# Mutating a nanobody against a Frankiaceae STAS protein

The target was the sulfate transporter/antisigma-factor antagonist STAS from Frankiaceae.

Target sequence: MQVQAGQLRMSVTQSEREVIIILDGELDTRGRLRFRQQIHELLGRGGTDVVVDVGGLSAIDIAGMAALLRADLLLRGVHSTVRIRGASPAFMALLRSTGLTGRLHVEPGSRRPATGTPRATATSSAR

Starting nanobody, numbered sequentially along the chain: EVQLQASGGGLVQAGGSLRLSCAASGRTFRIYAMAWFRQAPGKEREFVTAIRWRDGSTSYTDSVKGRFTISRDNAKNTVYLEMNSLKPEDTAVYYCATEELFDGFDPANSGFYEYWGQGTQVTVSS

Structure prediction before any mutation:
Amino acid sequence: MQVQAGQLRMSVTQSEREVIIILDGELDTRGRLRFRQQIHELLGRGGTDVVVDVGGLSAIDIAGMAALLRADLLLRGVHSTVRIRGASPAFMALLRSTGLTGRLHVEPGSRRPATGTPRATATSSAR
Amino acid sequence: EVQLQASGGGLVQAGGSLRLSCAASGRTFRIYAMAWFRQAPGKEREFVTAIRWRDGSTSYTDSVKGRFTISRDNAKNTVYLEMNSLKPEDTAVYYCATEELFDGFDPANSGFYEYWGQGTQVTVSS
Repeated sequence: MQVQAGQLRMSVTQSEREVIIILDGELDTRGRLRFRQQIHELLGRGGTDVVVDVGGLSAIDIAGMAALLRADLLLRGVHSTVRIRGASPAFMALLRSTGLTGRLHVEPGSRRPATGTPRATATSSAR
Repeated sequence: EVQLQASGGGLVQAGGSLRLSCAASGRTFRIYAMAWFRQAPGKEREFVTAIRWRDGSTSYTDSVKGRFTISRDNAKNTVYLEMNSLKPEDTAVYYCATEELFDGFDPANSGFYEYWGQGTQVTVSS
């Protein structure tokens, strides 16, 4: 039985230049399996730009962050680039607290301040 | 796909010793870290120890320091856990886990590890 609302949903849009993976809901221990399966499908294609849009995430934890980094490393091995789009302040805070700043390519996003954070994880901060 | 097979558990008297092993099989892969976690009945899974493949560095939860030793065999893609001076509170299912791609997160965080074994039971009688 699912304990949390907002289970991960993904949609994939492909163009001749890039693949955009749009994530909605929660990227956590459970959600990372579905995300991993999508990444493995892309490994077979190789040589394409990948954008992971995290703007619809309501929650992300250490497992989710690890899944994004793992995707970046795997795709880089088949000459794909990975960019993170739509990162929230909470996403950026988790990235910093895990020591991963600079290891993921995070696009400069919308500058509109978020008034709330995604659902809290153990590392969430109000500051 | 990586499969992890943990073995070596059993029943032992307090003060005794056991050696666990965890062998990785399946496709060819690069191991960055392997770890042992344990879960006692009615308790949450907890970190026991980890070893980084690149430099062999290890970390241990405080309750097992000096009694448990993790080691590896790179040629066999296998990690070992030597458990000495066992106590009844060490009774748990011991799970091994591995990370193949990066050594980025705190090795004590279970979210770091991509693949998990089915576990092996260790029972320490008083």

All structures and changes in binding described here were predicted, not measured.

## 1. F102W and F112W

The first mutant replaced two phenylalanines in the nanobody's CDR3 loop with tryptophan. Their original contacts were unknown, since the starting design could not be placed reliably on the target.

F102W with F112W: a better binder, by prediction. W102 lay against target L69, L100 and R103, and W112 against target I62, A66, T98 and L100. The larger rings probably covered more of this mostly hydrophobic surface. This mutant became the parent sequence.

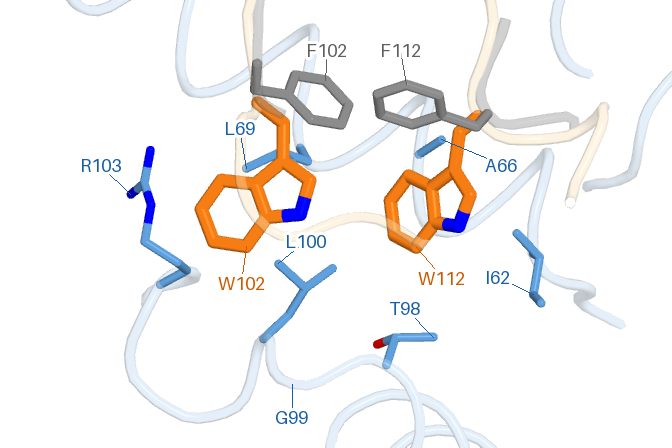
F102W and F112W (old side chains gray, new ones orange) with target I62, A66, L69, T98, G99, L100 and R103 (blue). Each close-up shows one of several predicted models, with close polar atoms joined by dashes; a bond that most other predictions lack is treated as absent in the text.

## 2. G111R and Y113W

G111 and Y113, also in CDR3, each formed a backbone hydrogen bond to target R32.

Our model suggested that G111R with Y113W greatly hindered recognition of the target. No dependable pose emerged. The added bulk may have displaced the backbone, or the new arginine may have repelled target R32.

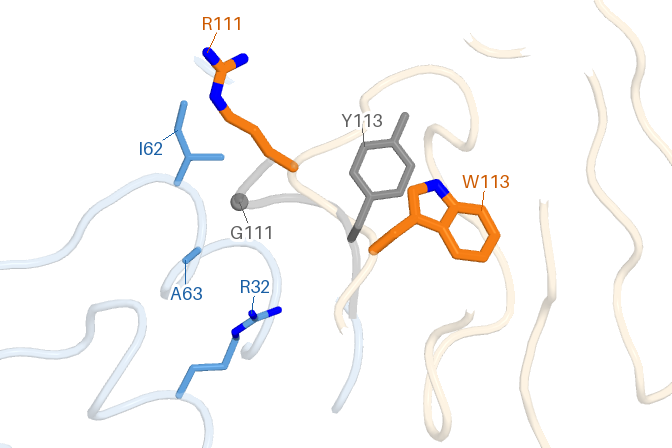
G111R and Y113W with target R32, I62 and A63.

## 3. W112S and Y115F

W112 rested on target I62, A66, T98 and L100, while Y115 only grazed target R36, H40 and R70.

The W112S/Y115F mutant was built from the parent sequence and was predicted to be much the weaker binder. Its placement was uncertain. Trading a broad ring for a small, polar serine seemed a likelier cause than removing the hydroxyl of Y115.

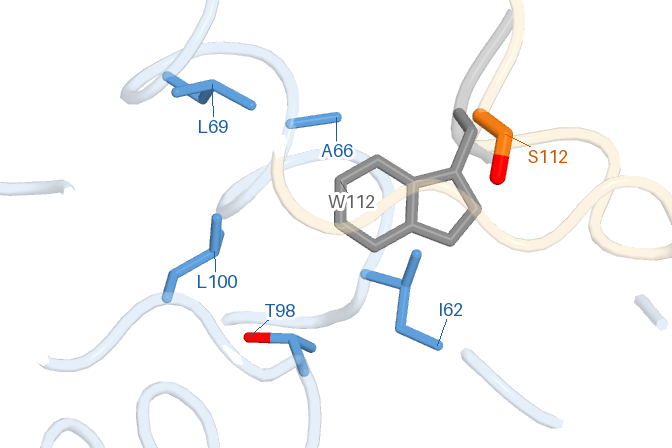
W112S overlaid on the parent's pose, with target I62, A66, L69, T98 and L100.

## 4. S110I and G111D

S110 had no consistent contact with the target, while the G111 backbone was hydrogen-bonded to target R32.

S110I with G111D: a far worse binder in the model. It had no reliable pose. Glycine permits backbone angles that other residues resist, so replacing it may have distorted the loop.

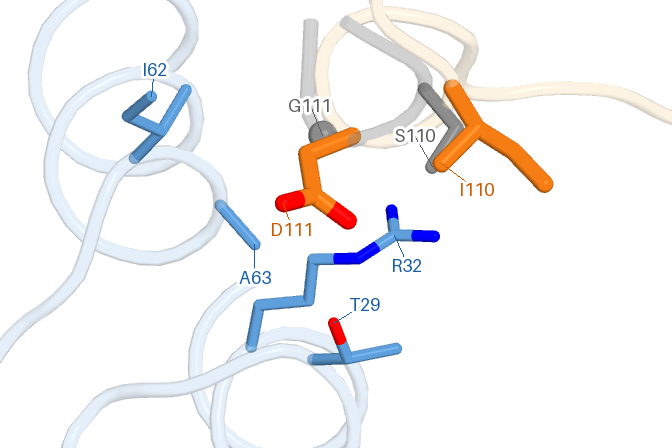
S110I and G111D with target T29, R32, I62 and A63.

## 5. L101V and N109I

Within CDR3, L101 leaned on target R70 and L74, and N109 on target I62.

Our model suggested that L101V with N109I greatly enhanced recognition of the target. V101 kept the leucine's partners and added target L73, while I109 stayed against target I62. The backbone hydrogen bond to target R32 passed from G111 to E114, and W102 left target L100 and R103. The shorter valine may have let the loop settle differently, and isoleucine plausibly suited a hydrophobic neighbor better than asparagine. Both mutations entered the parent sequence.

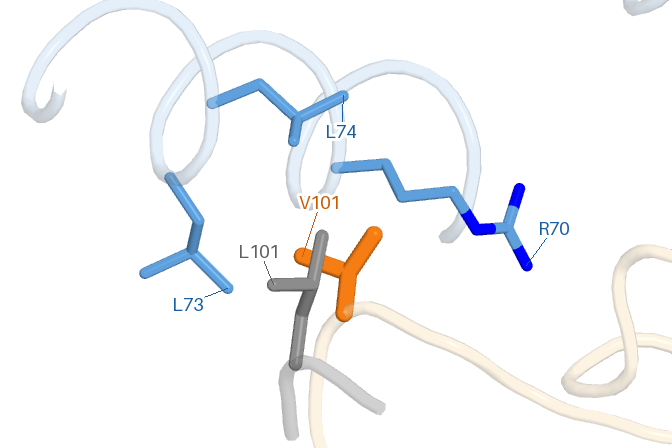
L101V with target R70, L73 and L74.

## 6. V101I and Y115Q

V101 touched target R70, L73 and L74, and Y115 now lay against target R36.

Built from the new parent sequence, V101I/Y115Q was by far the weaker binder in the prediction. I101 lost target L74, and Q115 made no lasting contact. W102 returned to target L100 and R103, and the bond to target R32 reverted from E114 to G111. Either the extra carbon at 101 or the missing ring at 115 may have undone the previous rearrangement.

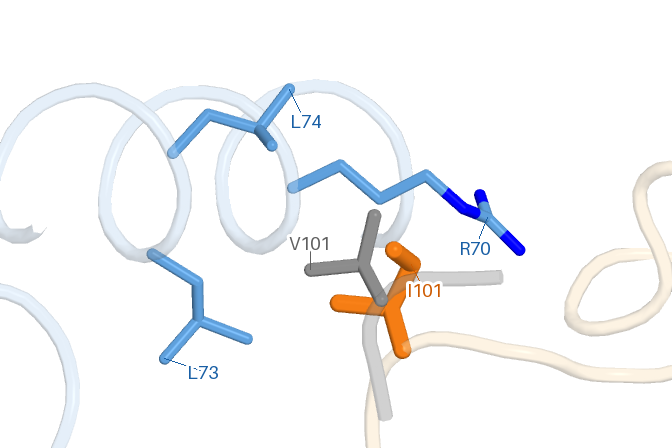
V101I with target R70, L73 and L74.

## 7. Y113P and Y115A

Y113 brushed target R32 and R70, and Y115 rested on target R36.

Y113P with Y115A: a much worse predicted binder. The model found no convincing pose. Proline restricts the backbone and removes its amide hydrogen, while alanine has no ring to lay against an arginine. Either could have mattered.

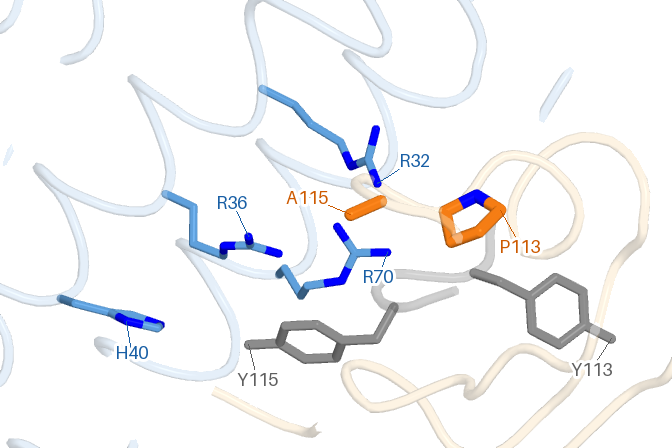
Y113P and Y115A overlaid on the parent's pose, with target R32, R36, H40 and R70.

## 8. E100G, W102L and P107V

In CDR3, E100 and P107 made no persistent contact, while W102 sat on target L69 and L73.

Our model suggested that E100G, W102L and P107V together enhanced recognition of the target. The pose shifted, placing L102 against target A66, L69 and R70. W112 gained target L69, and the E114 backbone bonded to target R36. G100 and V107 still had no stable contacts, so any contribution from them was probably through loop shape. The smaller leucine may also have made room for W112. All three mutations joined the parent sequence.

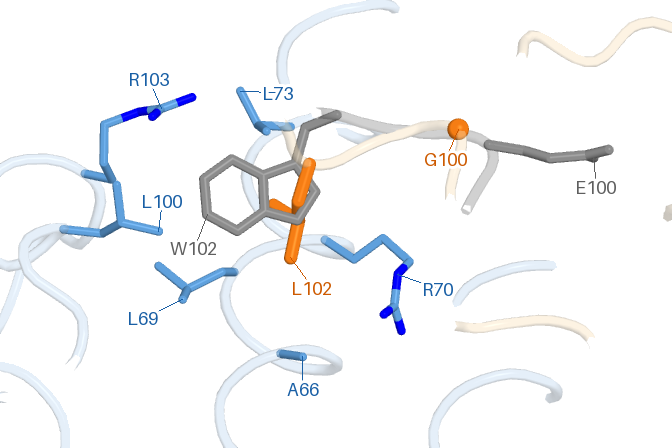
E100G and W102L with target A66, L69, R70, L73, L100 and R103.

## 9. G111V and E114N

G111 skimmed target R32, I62, A63 and A66. E114 lay against target R36 and R70, forming salt bridges with both and a backbone hydrogen bond to R36.

The G111V/E114N mutant, made from the updated parent sequence, was computed to be much the weaker binder. It could not be positioned with confidence. Neutral asparagine cannot form salt bridges, and a branched valine may have strained the loop.

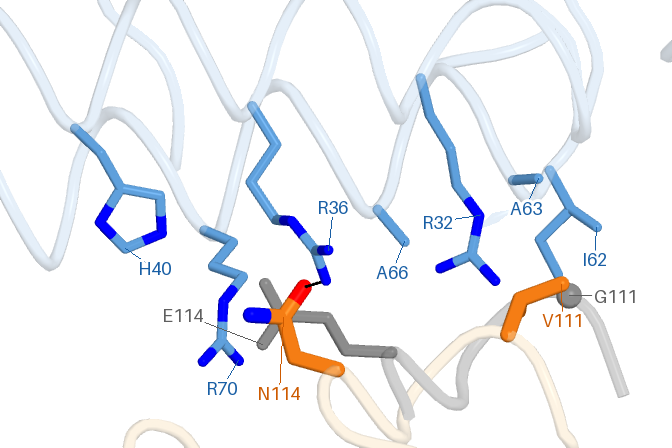
G111V and E114N with target R32, R36, H40, I62, A63, A66 and R70.

## 10. L102N, G111F and Y115N

L102 contacted target A66, L69 and R70, G111 lay lightly on the target near I62, and Y115 met target R36.

L102N, G111F and Y115N: a far worse binder, as modelled. No pose was trustworthy. Polar asparagines probably packed less well than the residues they replaced, though losing the glycine could also have been responsible.

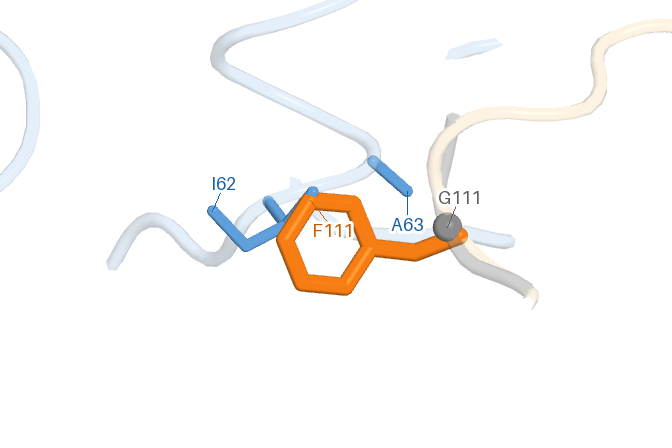
G111F overlaid on the parent's pose, with target I62 and A63.

## 11. G111R, E114G and Y115P

G111 made only glancing contacts, whereas E114 paired with target R36 and R70, and Y115 leaned on target R36.

Our model suggested that G111R, E114G and Y115P severely hindered recognition of the target. The complex was poorly defined. Removing an acid and adding a base probably made the loop a poor match for the target's arginines, and proline may have bent it unfavorably.

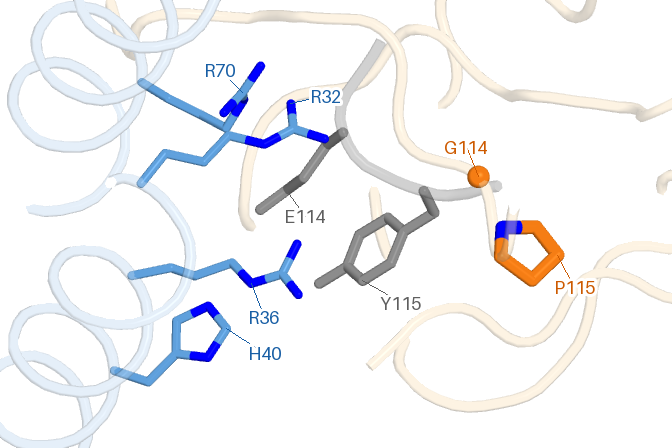
E114G and Y115P overlaid on the parent's pose, with target R32, R36, H40 and R70.

## 12. I109N and G111R

I109 by now only brushed target I62, and G111 lightly touched target R32, I62, A63 and A66.

Derived from the parent sequence, I109N/G111R was expected to be the weaker binder by a wide margin. N109 still grazed target I62, while R111 packed against target D61 and I62 and formed a salt bridge with D61. However, E114 lost its packing and backbone hydrogen bond with target R36. The new salt bridge apparently did not make up for the disturbance along the loop.

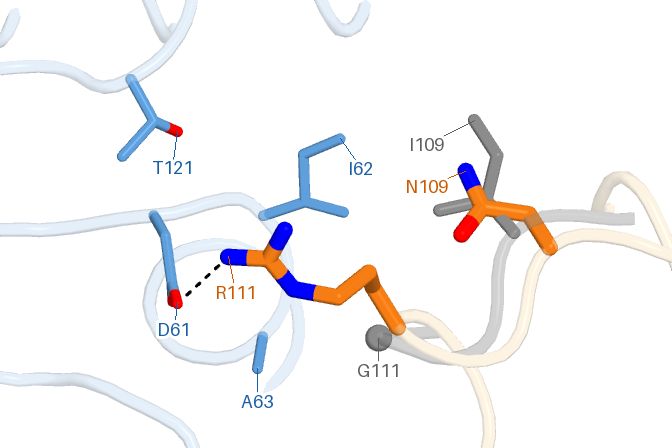
I109N and G111R with target D61, I62, A63 and T121.

## 13. V101T, L102V and E114M

V101 and L102 together covered target A66, L69, R70, L73 and L74, while E114 bridged target R36 and R70.

V101T, L102V and E114M: a much worse binder, by prediction. Its pose was unresolved. Threonine brought a hydroxyl to a hydrophobic position, valine shortened the reach of 102, and methionine removed a charge. Any of these could explain the loss.

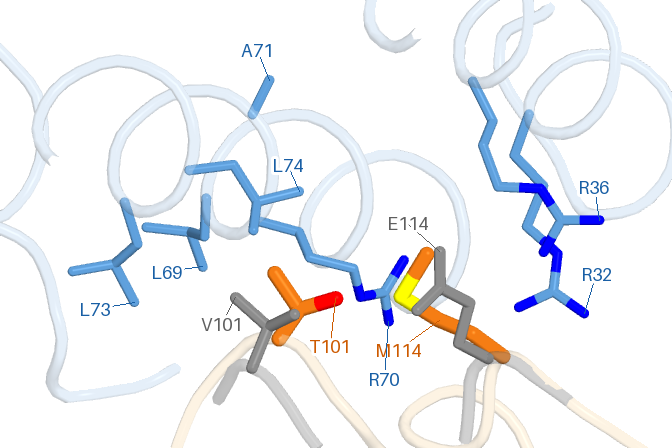
V101T and E114M overlaid on the parent's pose, with target R32, R36, L69, R70, A71, L73 and L74.

## 14. G111E and Y115N

G111 sat loosely beside target R32, I62, A63 and A66, and Y115 lay against target R36.

Our model suggested that G111E with Y115N hindered recognition of the target. E111 pressed on target I62 and A63, but N115 scarcely reached target R36, and E114 lost its backbone bond to that arginine. A weaker hold on it probably outweighed the added packing.

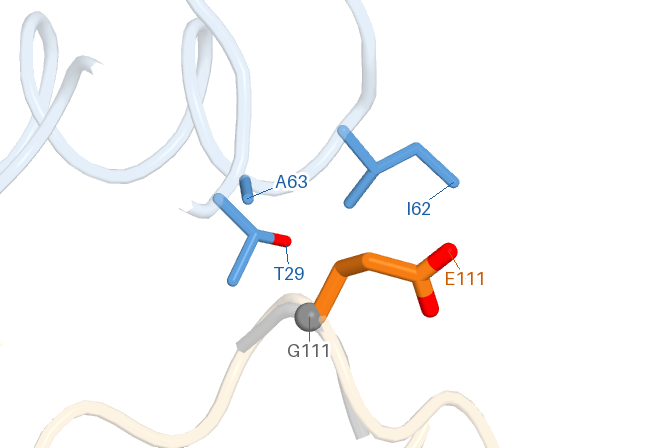
G111E with target T29, I62 and A63.

## 15. L102K and G111D

L102 rested on target A66, L69 and R70, and G111 just touched the surface around target I62.

The L102K/G111D mutant came from the same parent sequence and was modelled as much the weaker binder. No credible pose was found. Lysine would have put a positive charge among hydrophobic residues and beside target R70, though the aspartate may have shared the blame.

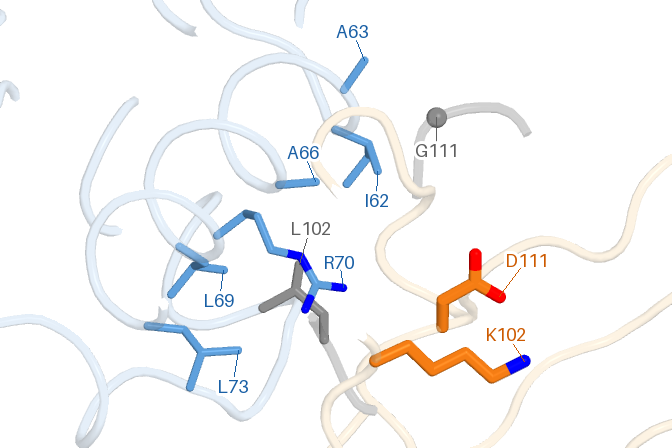
L102K and G111D with target I62, A63, A66, L69, R70 and L73.

## 16. L102F, W112F and E114D

L102 met target A66, L69 and R70, and E114 paired with target R36 and R70. W112 spanned target I62, A66, L69, T98 and L100, with a backbone hydrogen bond to target R70.

L102F, W112F and E114D: a worse predicted binder. F102 added target L73, and D114 added a salt bridge and a backbone bond to target R32, which lost its bond to Y113. F112 kept its backbone bond but packed only on target I62. Losing the tryptophan's broad coverage probably cost more than the new contacts returned.

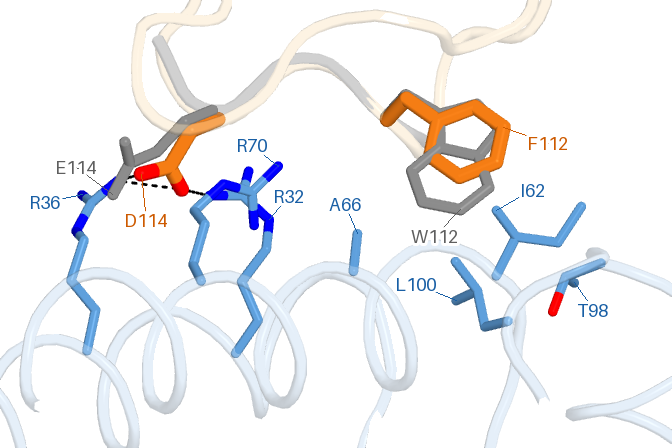
W112F and E114D with target R32, R36, I62, A66, R70, T98 and L100.

## 17. E99R and L102N

E99, in CDR3, formed a salt bridge with target R70, which L102 also touched along with target A66 and L69.

Our model suggested that E99R with L102N strongly hindered recognition of the target. The mutant had no well-defined pose. Reversing the charge probably turned attraction to target R70 into repulsion, while asparagine offered little hydrophobic surface.

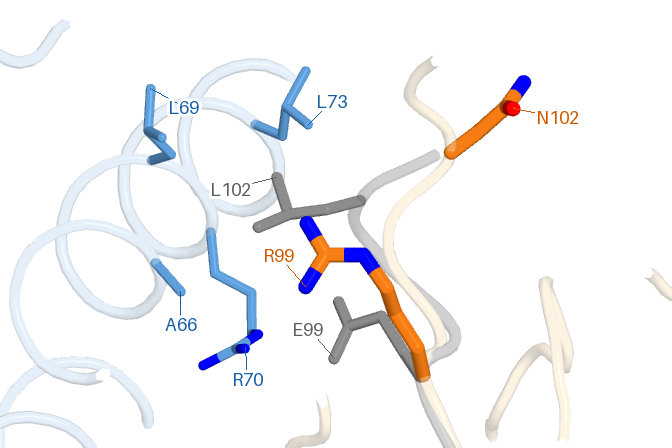
E99R and L102N overlaid on the parent's pose, with target A66, L69, R70 and L73.

## 18. L102F and G111S

L102 lay on target A66, L69 and R70, while G111 grazed target R32, I62, A63 and A66.

Built from the parent sequence, L102F/G111S was predicted to be by far the weaker binder. F102 again added target L73, and S111 packed on target I62 and A63. Yet W112 lost target L69, and Y113 and E114 lost their backbone bonds to target R32 and R36, respectively. Either larger side chain may have pushed the loop out of place.

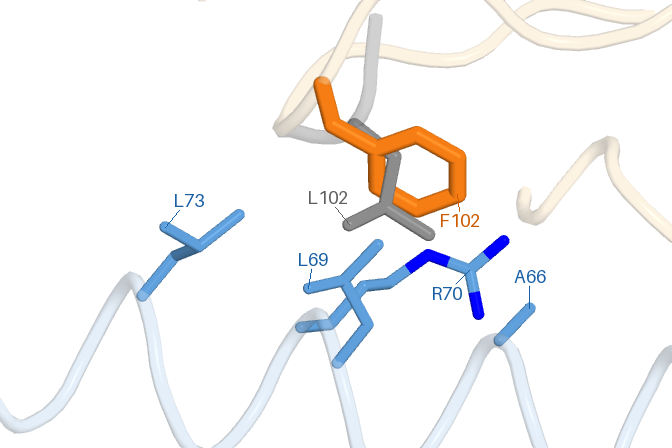
L102F with target A66, L69, R70 and L73.

## What this target wants from a binder

The best design was mutant 8, which carried E100G, L101V, F102L, P107V, N109I and F112W relative to the start. It had a confidently modelled interface and was predicted to bind far better than the starting nanobody.

Final sequence: EVQLQASGGGLVQAGGSLRLSCAASGRTFRIYAMAWFRQAPGKEREFVTAIRWRDGSTSYTDSVKGRFTISRDNAKNTVYLEMNSLKPEDTAVYYCATEGVLDGFDVAISGWYEYWGQGTQVTVSS

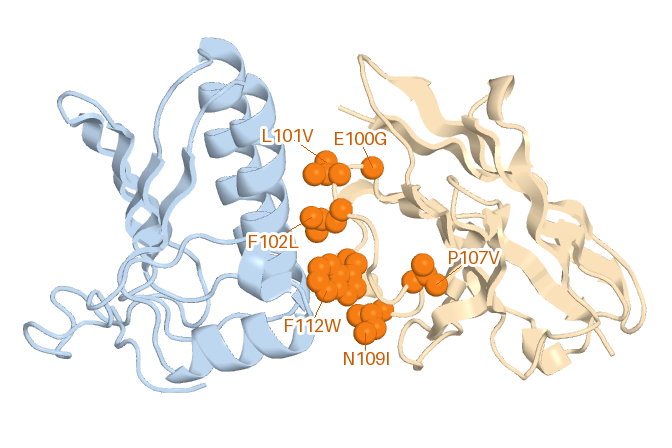
The final complex, with the target pale blue, the nanobody pale orange and side chains that differ from the start as orange spheres.

CDR3 carried the interface, against helical parts of the target. Mutations always came in groups, so the preferences at single positions remain inferences.

The predictions favored well-fitted hydrophobic side chains: a compact valine at 101 against target R70, L73 and L74, a leucine at 102 against target A66, L69 and R70, and a broad tryptophan at 112 across target I62, A66, L69, T98 and L100. For the target's arginines, they favored acids, with E99 pairing with R70 and E114 with R36 and R70. They also favored keeping tyrosine at 115 against target R36 and preserving the backbone hydrogen bonds from W112, Y113 and E114 to target R70, R32 and R36, respectively.

The predictions argued against polar residues at 101 and 102, smaller ones at 112, loss of the negative charges, and proline at 113 or 115. Every mutant that replaced G111 also fared worse, even when it gained contacts, so the predictions favored leaving that glycine in place, perhaps because it lets the neighboring residues reach their partners.